Nanobody substitutions against a bacterial nucleotidyltransferase family protein

Target sequence: MKLTREYVLEQLEQHAEELRAFGVTRIGLFGSVARGEASEDSDLDFVIELKEYTSDAFFDTAFFLEDLFGCKVDIGTIRSIRPELKDQILSEAVYAETI

Starting nanobody, numbered sequentially along the chain: QVQLVETGGGLVQAGGSLRLSCAASGNISGIYDMGWFRQAPGKQRELVAAIDLDEEATYADSVKGRFTISRDNTKGSVYLQMNSLKPEDTAVYYCAASYQSSLFRQSIYWGRGTQVTVSS

Every statement about binding comes from a prediction, and the structures, like the outcomes, are computed rather than measured.

1. The first design makes the substitution Ala97Ile in CDR3. The starting nanobody has no reliable placement on the target, so Ala97 has no contacts to describe. Predicted binding is improved, and this becomes the parent sequence. Ile97 only grazes target Phe59, which is too little to explain the gain. The branched side chain may instead help shape the base of the loop.

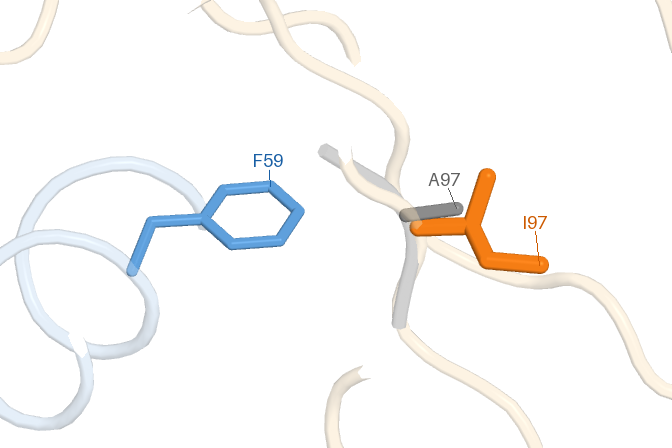
Ala97Ile beside target Phe59, with the old side chain in gray, the new one in orange and the target residue in blue. The close-ups each come from a single predicted structure, whose polar contacts are dashed; a bond that most other predictions lack is treated as absent in the text.

2. Phe104Trp changes a CDR3 residue lying against target Phe30, Asp74, Ile75, Gly76 and Ile81. The modelled interaction gets much stronger, and the substitution is carried forward. Trp104 keeps target Phe30, Gly76 and Ile81, reaches Val47 and Ile89, and hydrogen-bonds through its backbone to Ser80. The larger indole probably fills this hydrophobic pocket better. Contacts also shift elsewhere: binder Leu47 and Ala50 meet target Phe59 and Asp56 respectively, while CDR3 loses backbone hydrogen bonds to target Arg82.

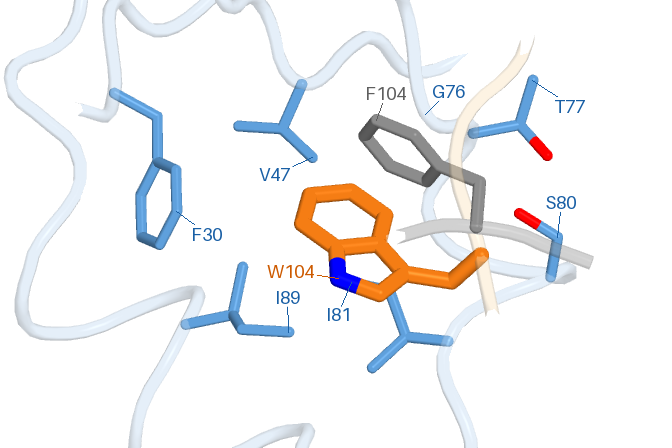
Phe104Trp among target Phe30, Val47, Gly76, Ser80, Ile81 and Ile89.

3. Arg105Lys replaces a CDR3 arginine that forms a salt bridge with target Asp45 and rests on Asp74 and Ile75. Predicted binding is essentially unchanged, so the parent sequence keeps arginine. Lys105 pairs with both aspartates, suggesting that either basic side chain suits these acidic strands.

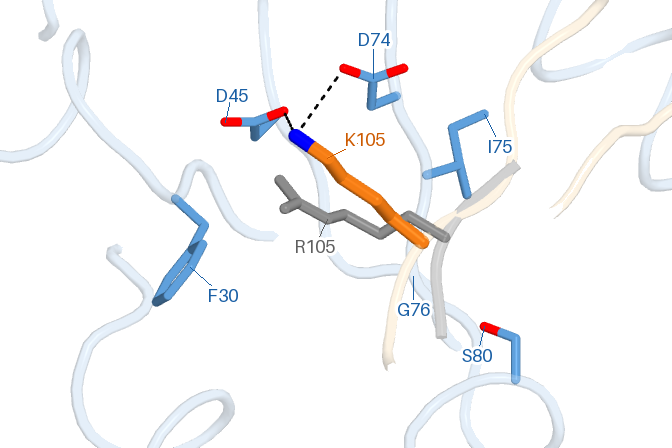
Arg105Lys near target Asp45, Asp74 and Ile75.

4. Trp104Leu exchanges the indole seated among target Phe30, Val47, Gly76, Ile81 and Ile89 for an aliphatic side chain. The predicted effect is negative, and tryptophan stays. Leu104 touches only target Leu85 and Ile89, without the backbone hydrogen bond to Ser80. Since phenylalanine also trails tryptophan, the pocket seems to need size as well as hydrophobicity.

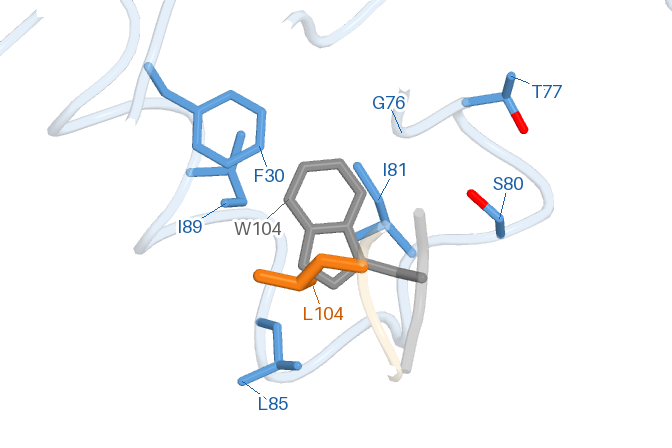
Trp104Leu with target Phe30, Ser80, Ile81, Leu85 and Ile89.

5. Gln106Ala shortens a CDR3 residue that contacts target Phe58 and shares a main-chain hydrogen bond with Ile75. By the model, the design is about as likely to bind as the parent sequence, which is retained. Ala106 preserves both interactions, so this position probably contributes mainly by pairing its backbone with the target strand.

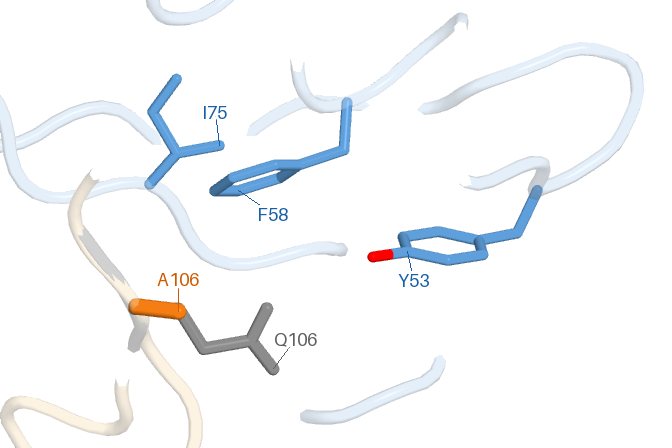
Gln106Ala beside target Tyr53, Phe58 and Ile75.

6. Ala96Ile and Tyr109Glu alter opposite ends of CDR3, where Ala96 sits against target Phe59 and Tyr109 only brushes target Lys72. The modelled interaction gets weaker, and neither is kept. Ile96 reaches target Phe59 and Phe63, and salt bridges form from Glu109 to target Lys72 and from binder Arg45 to target Glu66 and Asp67. However, binder Phe37 loses target Phe59, and binder Ile108 and Trp110 lose target Phe63. Disturbed packing around these rings may outweigh the new charge pairs, though neither substitution can be blamed alone.

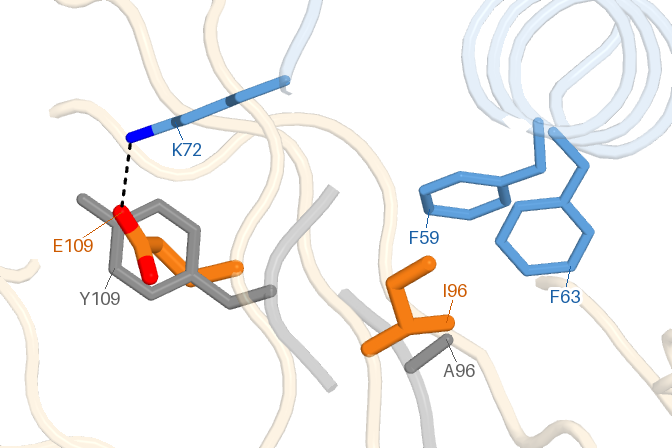
Ala96Ile and Tyr109Glu with target Phe59, Phe63 and Lys72.

7. In CDR1, Asp33His replaces a residue that hydrogen-bonds to target Tyr53 and touches Ser55 and Phe59. The predicted effect is neutral, and Asp33 remains. His33 hydrogen-bonds to target Ser55 instead and adds contact with Phe58, apparently an even trade at the start of this helix.

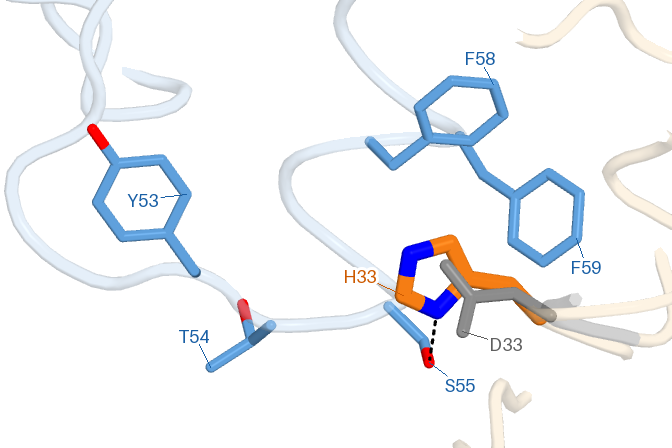
Asp33His near target Tyr53, Ser55, Phe58 and Phe59.

8. This design combines Thr58Arg in CDR2 with Ser107Arg in CDR3. Thr58 rests on target Asp56, while Ser107 makes only glancing contact with target Lys72, Val73 and Asp74. The nanobody is more likely to bind, by the model, and both substitutions enter the parent sequence. Arg58 lies along target Thr54 and Asp56. Arg107 forms salt bridges with target Asp43 and Asp74 and leans on Lys72, and binder Leu47 gains contact with target Asp60. Charge complementarity is a plausible reason, but this design alone cannot apportion the gain.

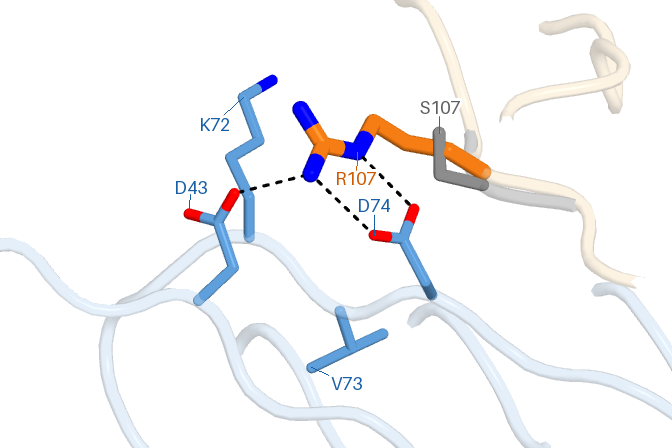
Ser107Arg with target Asp43, Lys72, Val73 and Asp74.

9. Ala96Ser adds a hydroxyl to the small side chain next to target Phe59. The modelled interaction holds about steady, and alanine is retained. Ser96 touches the ring only lightly, which suggests that close contact here is dispensable when the residue stays small.

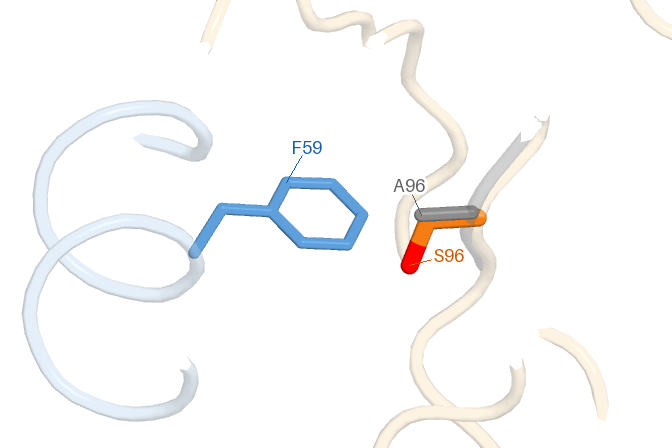
Ala96Ser beside target Phe59.

10. Ser98Phe and Arg107Gly come together in CDR3. Ser98 contacts target Phe58, and Arg107 pairs with target Asp43 and Asp74. Predicted binding is sharply reduced, and the pair is discarded. The model no longer places the nanobody reliably, so new contacts cannot be read. Phenylalanine may crowd the target helix, while glycine removes a charge and may loosen the loop; either or both could be responsible.

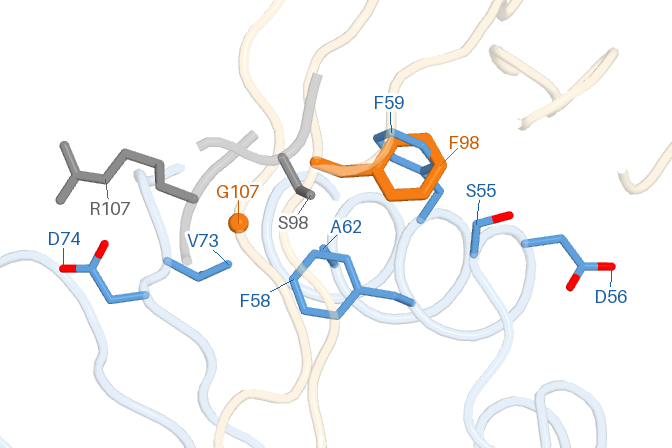
Ser98Phe and Arg107Gly laid onto the earlier design's pose, with target Ser55, Phe58, Phe59, Val73 and Asp74.

11. Gln106Leu puts a hydrophobic side chain where glutamine meets target Phe58 and bonds to the backbone of Ile75. There is no clear change in predicted binding, and the parent sequence stands. Leu106 keeps both interactions, as alanine does, further suggesting that the main chain matters most here.

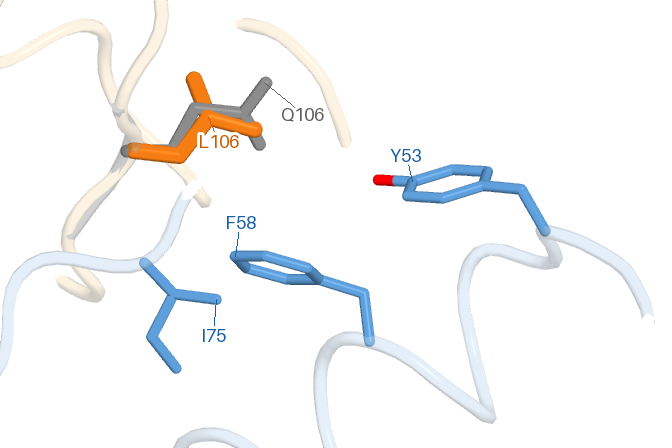
Gln106Leu beside target Tyr53, Phe58 and Ile75.

12. Arg105Gln takes the charge from a residue that pairs with target Asp45 and runs along Asp74, Ile75 and Gly76. The modelled interaction is about as strong as before, and Arg105 stays. Gln105 hydrogen-bonds to target Asp45 and the backbone of Asp74. With arginine, lysine and glutamine all comparable, a long polar side chain appears sufficient.

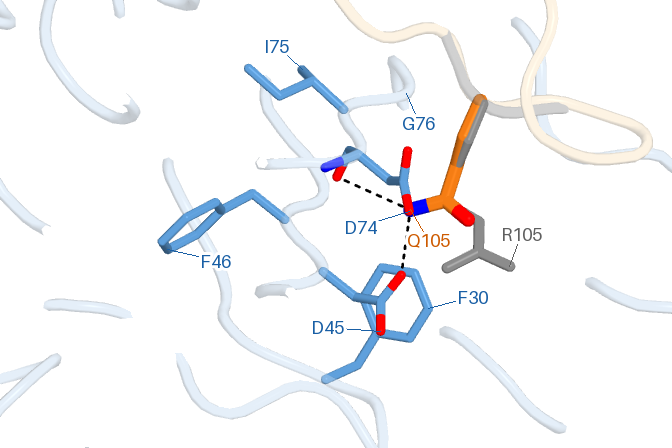
Arg105Gln with target Asp45, Asp74, Ile75 and Gly76.

13. Asp33Ser is paired with Ile108Leu in CDR3. Asp33 hydrogen-bonds to target Tyr53, and Ile108 covers target Phe59, Ala62 and Phe63 on the helix. Together they leave predicted binding about level, and neither is adopted. Ser33 retains only target Phe59, while Leu108 covers the same patch as isoleucine. The bond to target Tyr53 therefore seems to be optional.

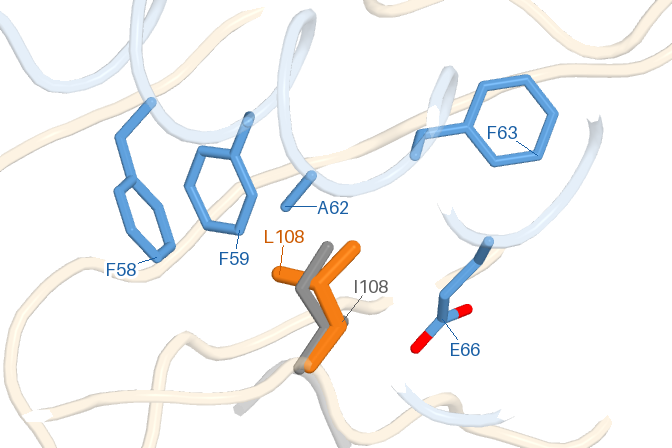
Ile108Leu with target Phe58, Phe59, Ala62, Phe63 and Glu66.

14. Ile108Leu is now made alone, at the position facing target Phe59, Ala62 and Phe63. The predicted effect is negligible, so isoleucine remains. Leu108 holds those contacts and extends to target Glu66, while binder Ala96 loses touch with target Phe59. This helix face probably accepts either isomer because they offer similar nonpolar bulk.

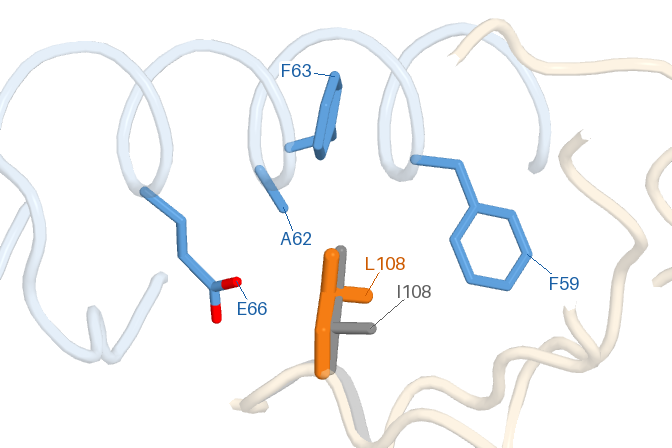
Ile108Leu against target Phe59, Ala62, Phe63 and Glu66.

15. Ala96Tyr and Ser101Ile enlarge two CDR3 residues. Ala96 adjoins target Phe59, and Ser101 hydrogen-bonds to target Asp74. By the model, this design is far less likely to bind, and it is dropped. No dependable complex is predicted, so contacts cannot explain the loss. Tyrosine may not fit where alanine and serine do, in keeping with the design containing Ile96. Equally, Ile101 cannot supply the serine's side-chain hydrogen bond.

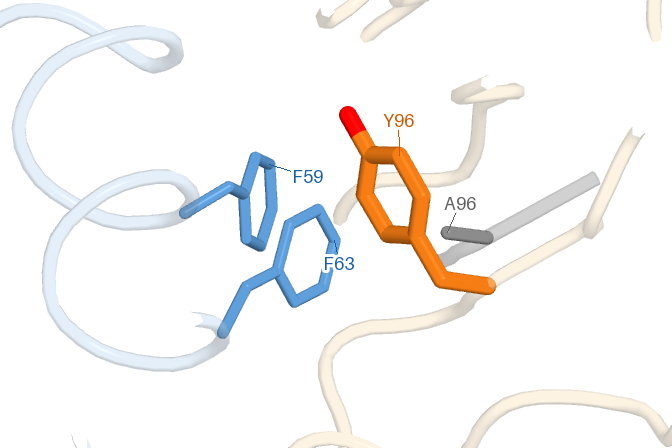
Ala96Tyr with target Phe59 and Phe63.

16. Arg58Ser trims the CDR2 side chain lying along target Thr54 and Asp56. Predicted binding stays about the same, and the parent sequence keeps Arg58. Ser58 touches only target Asp56, and binder Leu47 loses target Asp60. Arginine thus seems unnecessary here, which points to Ser107Arg as the likelier source of the gain in design 8.

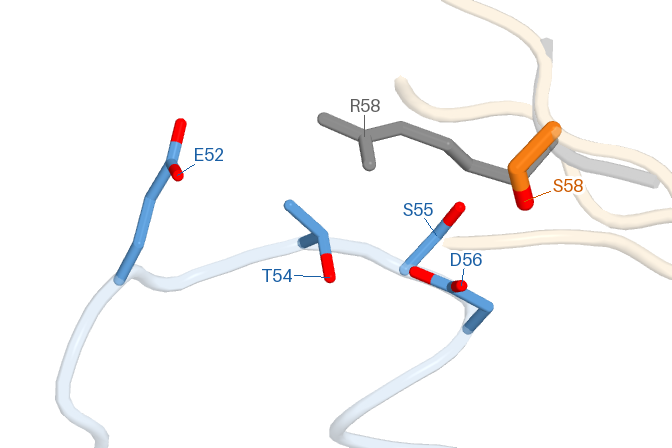
Arg58Ser near target Glu52, Thr54, Ser55 and Asp56.

The best sequence overall is design 8, carrying Thr58Arg, Ala97Ile, Phe104Trp and Ser107Arg. Its predicted binding is greatly improved over the start, and its interface is modelled with confidence.

Final sequence: QVQLVETGGGLVQAGGSLRLSCAASGNISGIYDMGWFRQAPGKQRELVAAIDLDEEARYADSVKGRFTISRDNTKGSVYLQMNSLKPEDTAVYYCAISYQSSLWRQRIYWGRGTQVTVSS

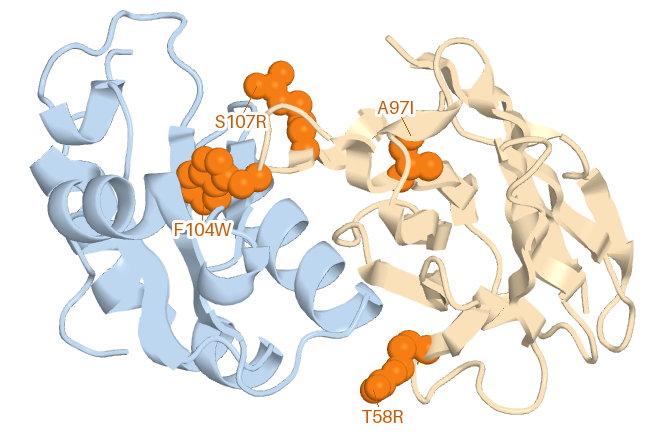
The whole final complex, with the target in pale blue, the binder in pale orange and the side chains that differ from the start as orange spheres.

The predictions favor, above all, tryptophan at binder position 104, in the pocket formed by target Phe30, Val47, Gly76, Ile81 and Ile89. They also favor isoleucine over alanine at 97 and, by inference, arginine at 107 facing target Asp43 and Asp74. Binder Phe37, Leu47, Ile108 and Trp110 provide hydrophobic cover for the target helix around Phe59 and Phe63, with leucine serving equally at 108. There is more freedom at binder 105, which accepts the long polar residues tried, at 106, which seems to work through its backbone, and at 33 and 58.

The predictions argue against a smaller side chain at binder 104. With less certainty, because the substitutions come in pairs, they also discourage bulk at 96 or 98, isoleucine at 101, glycine at 107 and glutamate at 109. Extra salt bridges are not expected to make up for lost packing on the target's aromatic helix face.